A nanobody against a Bacillus dienelactone hydrolase domain protein

A protein surface that sets a β-strand between helices poses a mixed chemical problem. Exposed backbone groups need hydrogen-bond partners, nonpolar side chains need a cover of matching shape, and nearby carboxylates are costly to bury without compensation. The target here, a dienelactone hydrolase domain-containing protein from Bacillus, presents such a site to a nanobody.

Target sequence: MHTSKQKPVMILIHEIYGINDHMESMIHYFDKAGFEVYCPHLLGQAKHFPYVSENEAYDYFMNKVGFDKPVKSVLNLAKELKTKNAAIDIFLLGFSVGATIAWRCSQNDQLFRGVIGFYGSRIRDDVDLAPACKTLLFFPEIEASFHPREIASVLGKRKSFA

Starting nanobody: QVQLVESGGGLVQAGGSLRLSCAASGFGYDDPKDAWFRRAPGKEREFVAAISQKGGNVYYTDSVKGRFTISRDHAKNTVSLQMNSLRPEDTAVYYCARRVWYDFDGLLVLKIYWGQGTRVTVSA

Predicted starting complex, target first:
């Protein structure tokens, strides 16, 4: 008897810039790795910012978007996917503010198989949260100020998840 | 149920032509954007060409302008890439892709669907 296995789901959570070429490259990477990939647009109204507009993107995220709405949106997406197939494995991967969103989502014990975060500095504000699933967090060793350490590129540790 | 299936790859001599096709099935969408990408051995995926569902806008990477033509056949629900004046550096696996925006209760979610790829080899 053959056992059919559903593809795991990856929800990718973008940086302050919205969905850009970097995020589309990540979508492709995880699709090739065997995931069903979803990339929610969390800035509203298909807004995105180029990297040269970092200050504008940051201000927009912090003042117009915040973390609460994206967290709720990601949780609702995951719940809707589970409604369609309760047995699917859902993973979260987030970058920058997206890592913080993923971290805050990790407390849901029935939704996620695992959570991965890159460069989520605001996770420090939530260190007392108890993740309900396996969580892997990557922090850059280059803070703007003081600790010389090796740079972890955005996907320099790509093999560490597979 | 959604599926993209490429065909038309093969071996061809430099200066020759190939026509790639991408058959799309199972999609429900508003004006998605279809595209061709390629990956040469040892290199990252690169964009080749894109076309809107309604065919109003086409875009090509500089290295293929004037040689490749993307087109859409509404009756067959296919997107094609006519490749003329082929060069050895065009050797790659060519992938069809469709960008689709879904609305999940007001949340816009991007999914990109990819075909399996079709190999194109251009010999000197």
């Amino acid at each position: 008897m053959h056992t059919s296995k559903q593809k795991p789901v990856m929800i990718l959570i973008h940086e302050i810039y919205g969905i850009n070429d970097h995020m589309e490259s990540m979508i492709h990477y995880f699709d090739k790795a065997g995931f069903e990939v979803y990339c929610p647009h969390l800035l509203g109204q298909a807004k995105h910012f180029p990297y040269v507009s970092e200050n504008e993107a940051y201000d927009y995220f912090m003042n117009k978007v915040g973390f609460d709405k994206p967290v709720k949106s990601v949780l609702n997406l995951a719940k809707e996917l589970k409604t369609k197939n309760a047995a699917i494995d859902i993973f979260l991967l987030g970058f920058s503010v997206g890592a913080t969103i993923a971290w805050r989502c990790s407390q849901n014990d029935q939704l996620f198989r695992g959570v991965i975060g890159f460069y989520g500095s605001r996770i420090r504000d939530d260190v007392d949260l108890a993740p309900a699933c396996k969580t892997l967090l990557f922090f850059p060793e280059i803070e703007a100020s003081f600790h010389p350490r090796e740079i972890a590129s955005v996907l320099g540790k790509r093999k560490s998840f597979a | 149920q959604v599926q993209l299936v490429e065909s038309g790859g093969g071996l061809v001599q430099a200066g020759g032509s190939l026509r790639l096709s991408c058959a799309a099935s199972g999609f429900g969408y508003d004006d998605p954007k279809d595209a061709w990408f390629r990956r040469a051995p040892g290199k990252e995926r690169e964009f080749v060409a894109a076309i809107s569902q309604k065919g109003g806008n086409v875009y090509y990477t500089d290295s293929v302008k004037g040689r490749f033509t993307i087109s859409r056949d509404h009756a067959k629900n296919t997107v094609s890439l006519q490749m003329n004046s082929l060069r050895p550096e065009d050797t790659a696996v060519y992938y069809c892709a469709r960008r689709v925006w879904y609305d999940f209760d007001g949340l816009l979610v991007l999914k990109i669907y990819w075909g399996q790829g079709t190999r194109v080899t251009v010999s000197a």

All structures and outcomes are computed rather than measured, each effect coming from a comparison of how predicted interfaces score. Residues are numbered sequentially along each chain, not by an antibody scheme.

The starting nanobody engages the site mainly through its third hypervariable loop, CDR3, with help from framework residues Arg45 and Trp114 at target His28. Each mutant is made from the best design so far, called the parent sequence, and every edit is to the nanobody.

1. Leu108→Ala and Ile112→Glu alter two CDR3 residues: Leu108 makes a backbone hydrogen bond with target His41, and Ile112 rests against target Glu24 and Ile27. The mutant is far inferior by the score. It has no reliably predicted placement, but a new carboxylate beside target Glu24 is a plausible liability, and the loss of the leucine side chain may also matter.

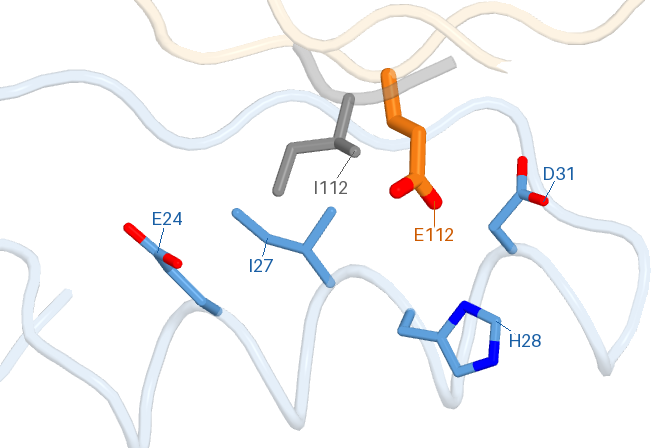
Ile112→Glu, with the old side chain gray, the new one orange, and target Glu24, Ile27, His28 and Asp31 blue. Here and below, any dashes link polar atoms that lie close in one sampled model; the description keeps to bonds found in a majority of the models.

2. Arg99→Tyr and Lys111→Thr replace the CDR3 salt-bridge partners of target Glu24 and Glu36, respectively; the lysine also touches target Tyr38. Predicted binding is reduced. Tyr99 lies against target Glu24 and Ile27, while Thr111 keeps the tyrosine contact and hydrogen-bonds to the backbone of target Val37. Nanobody Lys33 and Glu44 form new salt bridges with target Glu24 and Lys32, apparently without making up for those lost.

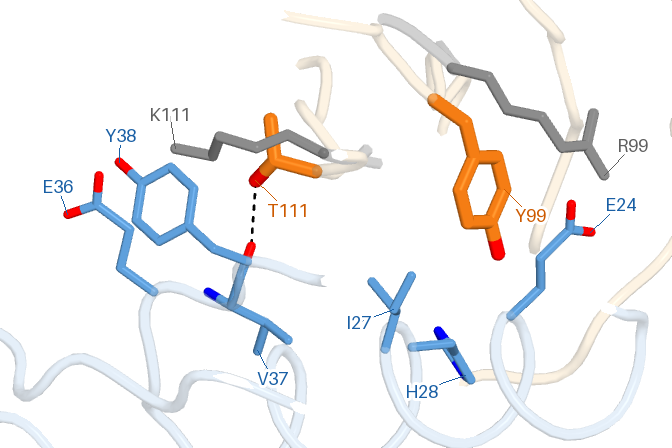
Arg99→Tyr and Lys111→Thr with target Glu24, Ile27, Glu36, Val37 and Tyr38.

3. Ser52→Asn changes a CDR2 residue with no lasting target contact, and Lys111→Arg changes the partner of target Glu36 and Tyr38. The predicted effect is positive, and this mutant becomes the parent sequence. Arg111 gives up the salt bridge but lies against target Tyr38, hydrogen-bonding both to it and to the backbone of target Val37. Asn52 finds no stable partner. Arginine's several hydrogen-bond donors are the likelier explanation, although the edits are not tested apart.

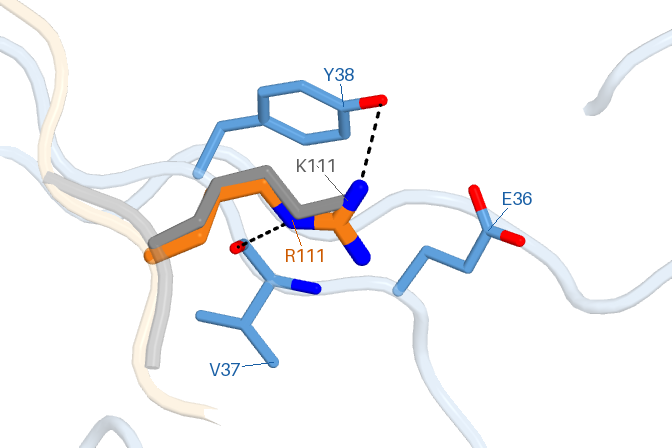
Lys111→Arg with target Glu36, Val37 and Tyr38.

4. Val109→Phe and Leu110→Arg fall where CDR3 meets the target strand. Val109 touches target Tyr38, Pro40 and Leu77, while Leu110 touches target Ile19 and pairs its backbone with that of target Cys39. Predicted binding is greatly reduced. Phe109 keeps the valine's neighbors, and Arg110 keeps the backbone bond but leaves target Ile19 for a salt bridge with target Glu24. Nanobody Arg111 loses its bond to target Val37, and Arg45 its contact with target His28, suggesting that the larger residues disturb the fit despite new contacts elsewhere.

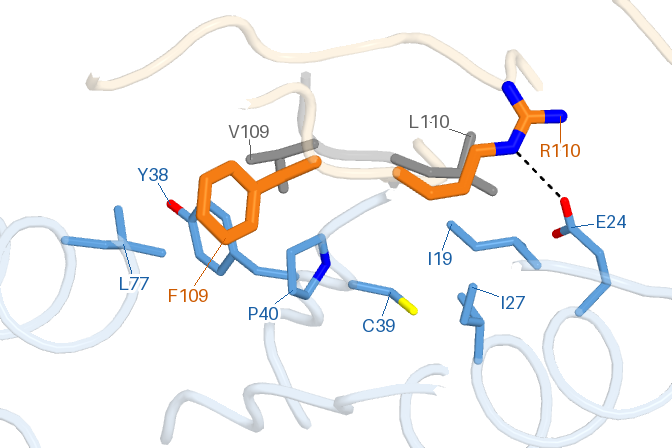
Val109→Phe and Leu110→Arg with target Ile19, Glu24, Tyr38, Cys39, Pro40 and Leu77.

5. Ile112→Leu puts an isomer in place of the residue touching target Glu24 and Ile27. By the score, the result is inferior. Leu112 still meets target Ile27 but trades Glu24 for Asp31. Since size and polarity hardly change, the position of the branch probably matters against this helix.

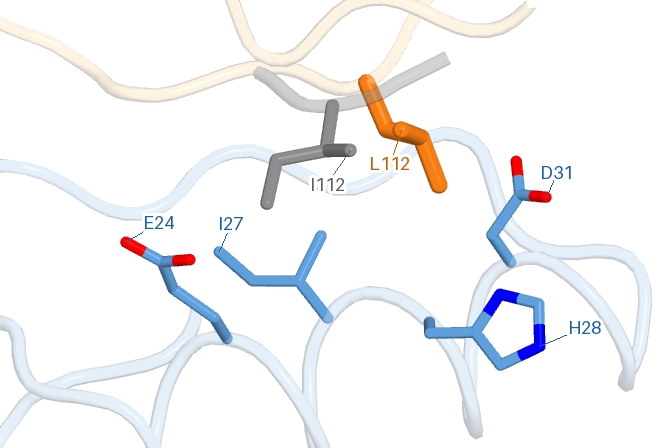
Ile112→Leu with target Glu24, Ile27, His28 and Asp31.

6. Leu107→Gln and Leu110→Phe replace two CDR3 leucines, whose side chains cover target Pro40 and Ser73 in the first case and target Ile19 in the second. The predicted effect is strongly negative. No dependable model of the complex emerges, so added polarity at 107 and added bulk at 110 both remain possible causes.

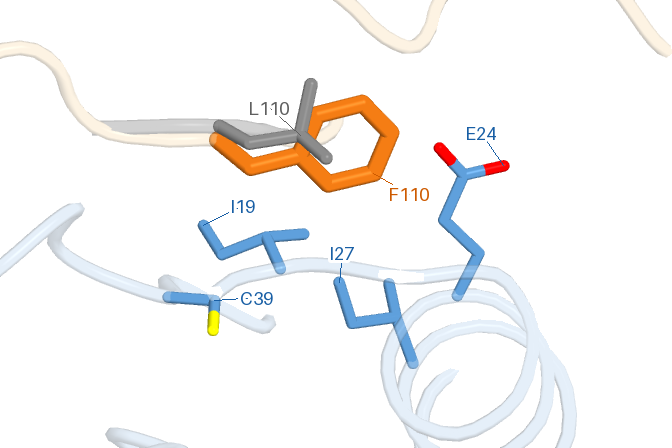
Leu110→Phe with target Ile19, Glu24, Ile27 and Cys39.

7. Phe104→His and Leu108→Ile come together. In the parent sequence, Phe104 of CDR3 sits among target Tyr38, Leu77, Glu80 and Leu81, and Leu108 bonds to the backbone of target His41. This mutant scores as far inferior. His104 gains a hydrogen bond to target Glu80 but loses Tyr38 and Leu81, and nanobody Val109 parts from target Leu77. Ile108 keeps the backbone bond. A smaller, polar ring probably covers this patch poorly, though the isoleucine may share responsibility.

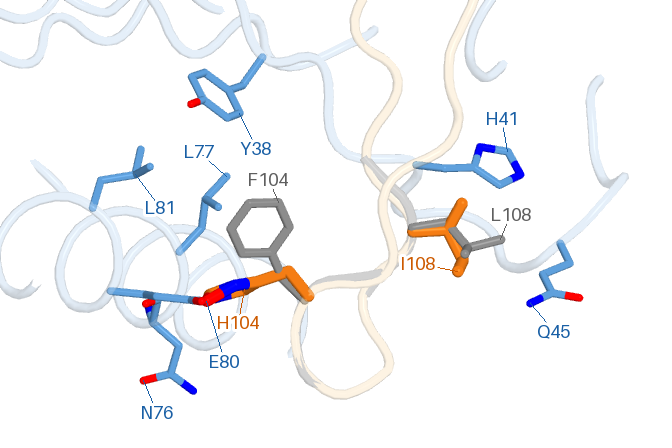
Phe104→His and Leu108→Ile with target Tyr38, His41, Leu77, Glu80 and Leu81.

8. Val109→Tyr changes the residue lodged among target Tyr38, Pro40 and Leu77, and Leu110→Ile the one on target Ile19. There is a large reduction in predicted binding. The nanobody cannot be placed with confidence. As in mutant 4, an aromatic ring at 109 may be too bulky, but position 110 changes in both cases.

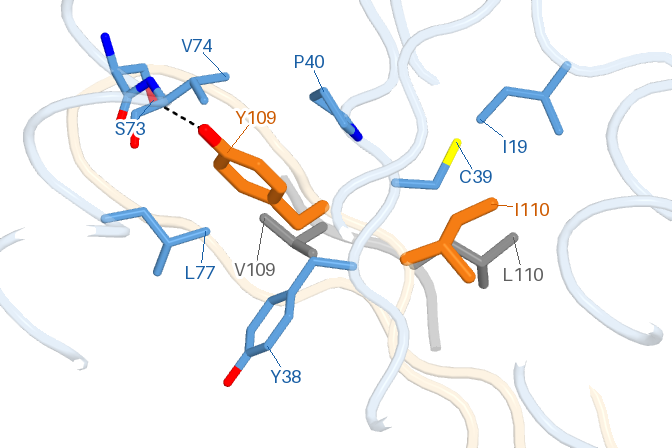
Val109→Tyr and Leu110→Ile with target Ile19, Tyr38, Pro40 and Leu77.

9. Asp105→Gly removes a CDR3 side chain that has no persistent contact with the target. Predicted binding is essentially unchanged, and the edit is not kept. Glycine likewise finds no partner, so the carboxylate appears dispensable.

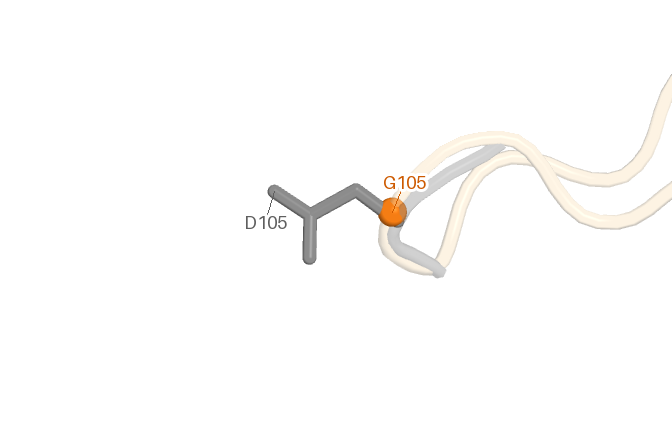
Asp105→Gly, with no target residue near enough to draw.

10. Leu110→Phe recurs at the contact with target Ile19, now with Arg111→His at the residue bonded to target Val37 and Tyr38. The pair has a large negative predicted effect, and the geometry of the complex is left uncertain. Histidine may be too short to reproduce arginine's bonds, and phenylalanine may crowd the strand.

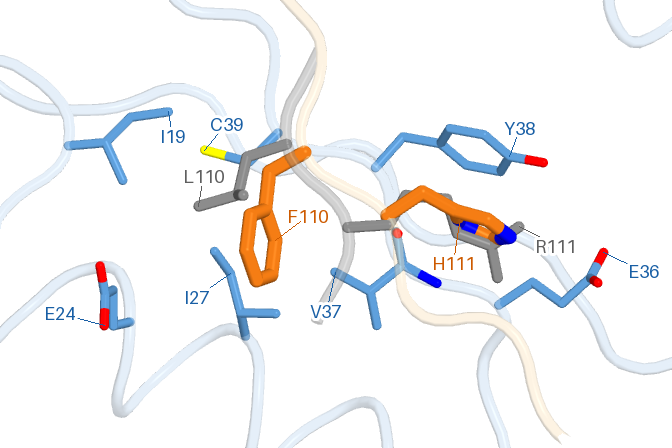
Leu110→Phe and Arg111→His with target Ile19, Val37, Tyr38 and Cys39.

11. Leu108→Ser and Arg111→Ile alter the backbone partner of target His41 and the hydrogen-bond partner of target Val37 and Tyr38. By the score the mutant is far inferior. The nanobody shifts: Ser108 retains its backbone bond, but Ile111 only leans on target Tyr38, and Val109 loses target Leu77. Isoleucine's side chain cannot hydrogen-bond, which plausibly contributes, and serine may support the loop less well.

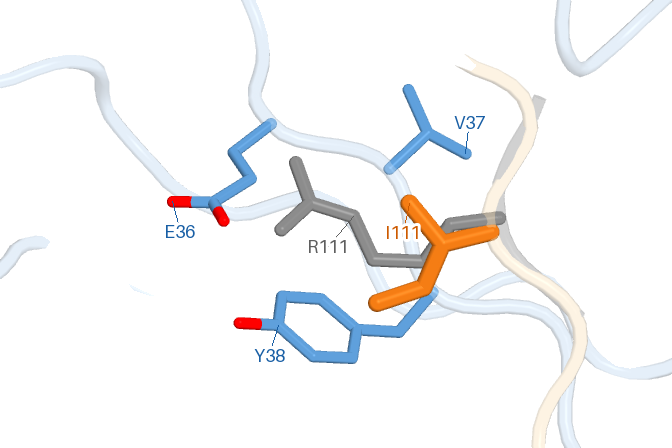
Arg111→Ile with target Glu36, Val37 and Tyr38.

12. Arg99→Lys changes the cation paired with target Glu24, and Ile112→Arg the residue against target Glu24 and Ile27. Predicted binding is sharply reduced. With no trustworthy placement, there are no contacts to explain the result, but extra positive charge near this acidic helix does not seem sufficient in itself.

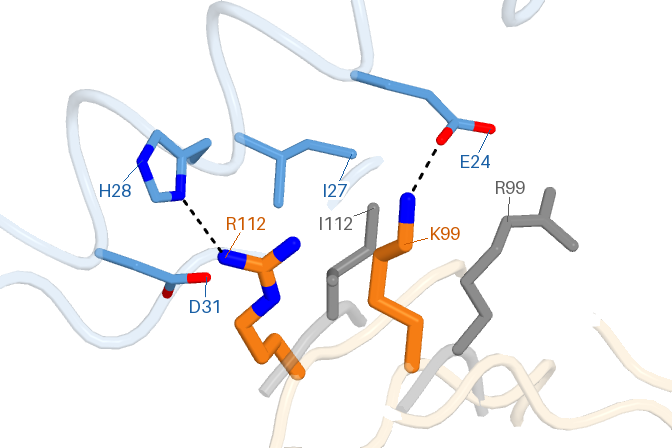
Arg99→Lys and Ile112→Arg with target Glu24, Ile27, His28 and Asp31.

13. Leu107→Ile acts at the contact with target Pro40 and Ser73, and Arg111→Tyr at the bonds to target Val37 and Tyr38. The predicted effect is strongly negative, and no convincing complex results. Tyrosine may be unable to imitate the guanidinium group, though altered branching at 107 could also be costly.

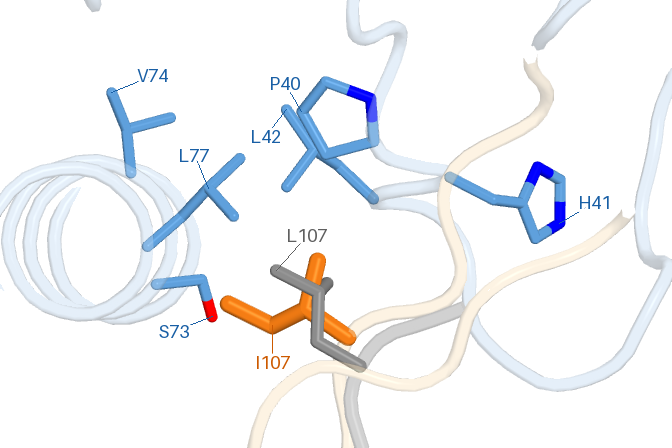
Leu107→Ile, overlaid on the pose of the parent sequence, with target Pro40, His41, Ser73 and Leu77.

14. Pro32→Tyr changes a CDR1 residue that makes no sustained target contact. The mutant is superior by the score and becomes the parent sequence. Tyr32 makes no sustained contact either, and nanobody Trp114 loses target Asp31, so the contacts do not explain the gain. An indirect effect on loop conformation is possible.

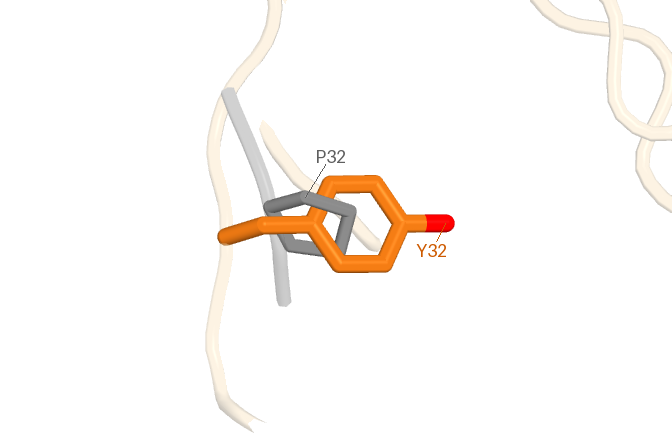
Pro32→Tyr, with no target residue within drawing range.

15. Phe104→Ile replaces the ring among target Tyr38, Leu77, Glu80 and Leu81, while Ile112→Leu recurs beside target Glu24 and Ile27. Predicted binding is reduced. Ile104 reaches only target Leu77 and Glu80, Leu112 reaches only target Ile27, and nanobody Asp105 approaches the like charge of target Glu80. Poorer coverage is a likely cause, but Ile112→Leu is unfavorable alone, so the cost at 104 is uncertain.

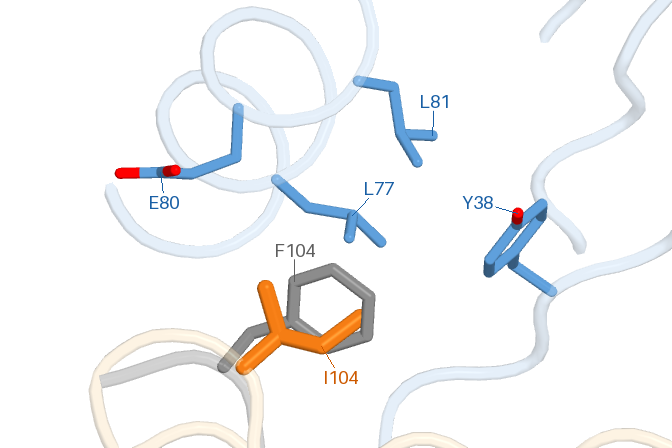
Phe104→Ile with target Tyr38, Leu77, Glu80 and Leu81.

16. Asn57→Lys in CDR2 joins Asp105→Gly in CDR3, both at residues without a regular target partner. The predicted effect is about neutral, and neither edit is kept. Neither new residue engages the target steadily, which probably accounts for the indifference.

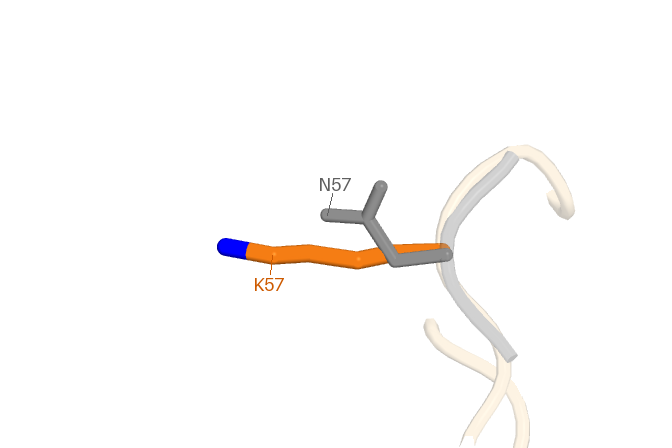
Asn57→Lys, with no target residue close enough to show.

The best design is mutant 14, which carries Pro32→Tyr, Ser52→Asn and Lys111→Arg. It is far superior to the starting nanobody by the score, and its interface is predicted with moderate confidence.

Final nanobody: QVQLVESGGGLVQAGGSLRLSCAASGFGYDDYKDAWFRRAPGKEREFVAAINQKGGNVYYTDSVKGRFTISRDHAKNTVSLQMNSLRPEDTAVYYCARRVWYDFDGLLVLRIYWGQGTRVTVSA

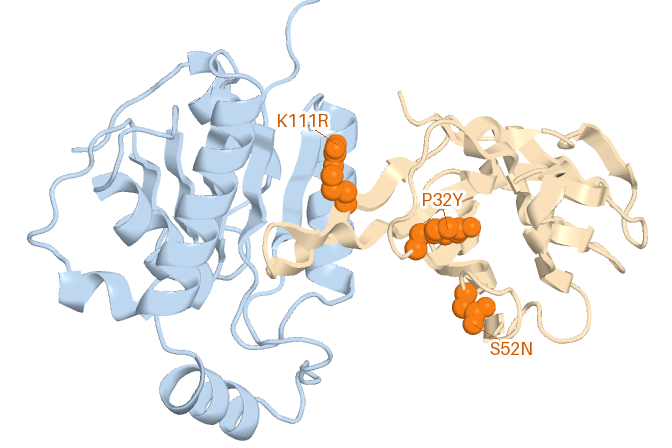
The final complex, with the target pale blue, the nanobody pale orange, and side chains that differ from the start as orange spheres.

The predictions favor a CDR3 that pairs its backbone at 108 and 110 with target His41 and Cys39 and surrounds those bonds with closely fitted nonpolar side chains. An aromatic Phe104 spans target Tyr38, Leu77 and Leu81, aliphatic Leu107 and Val109 cover target Pro40, Leu110 meets target Ile19, and Ile112 meets target Ile27, where even leucine does less well. Arginines supply the main polar side-chain contacts, Arg99 with target Glu24 and Arg111 with target Val37 and Tyr38, while framework Arg45 and Trp114 rest on target His28.

The predictions disfavor charges at 110 or 112, aromatic rings at 109 through 111, and smaller or more polar residues at 104, 107 and 108, although these cautions rest on paired edits. A new salt bridge or hydrogen bond does not appear to repay disturbed packing. Among nanobody positions without steady contacts, 57 and 105 tolerate the edits tried, and tyrosine is favored over proline at 32.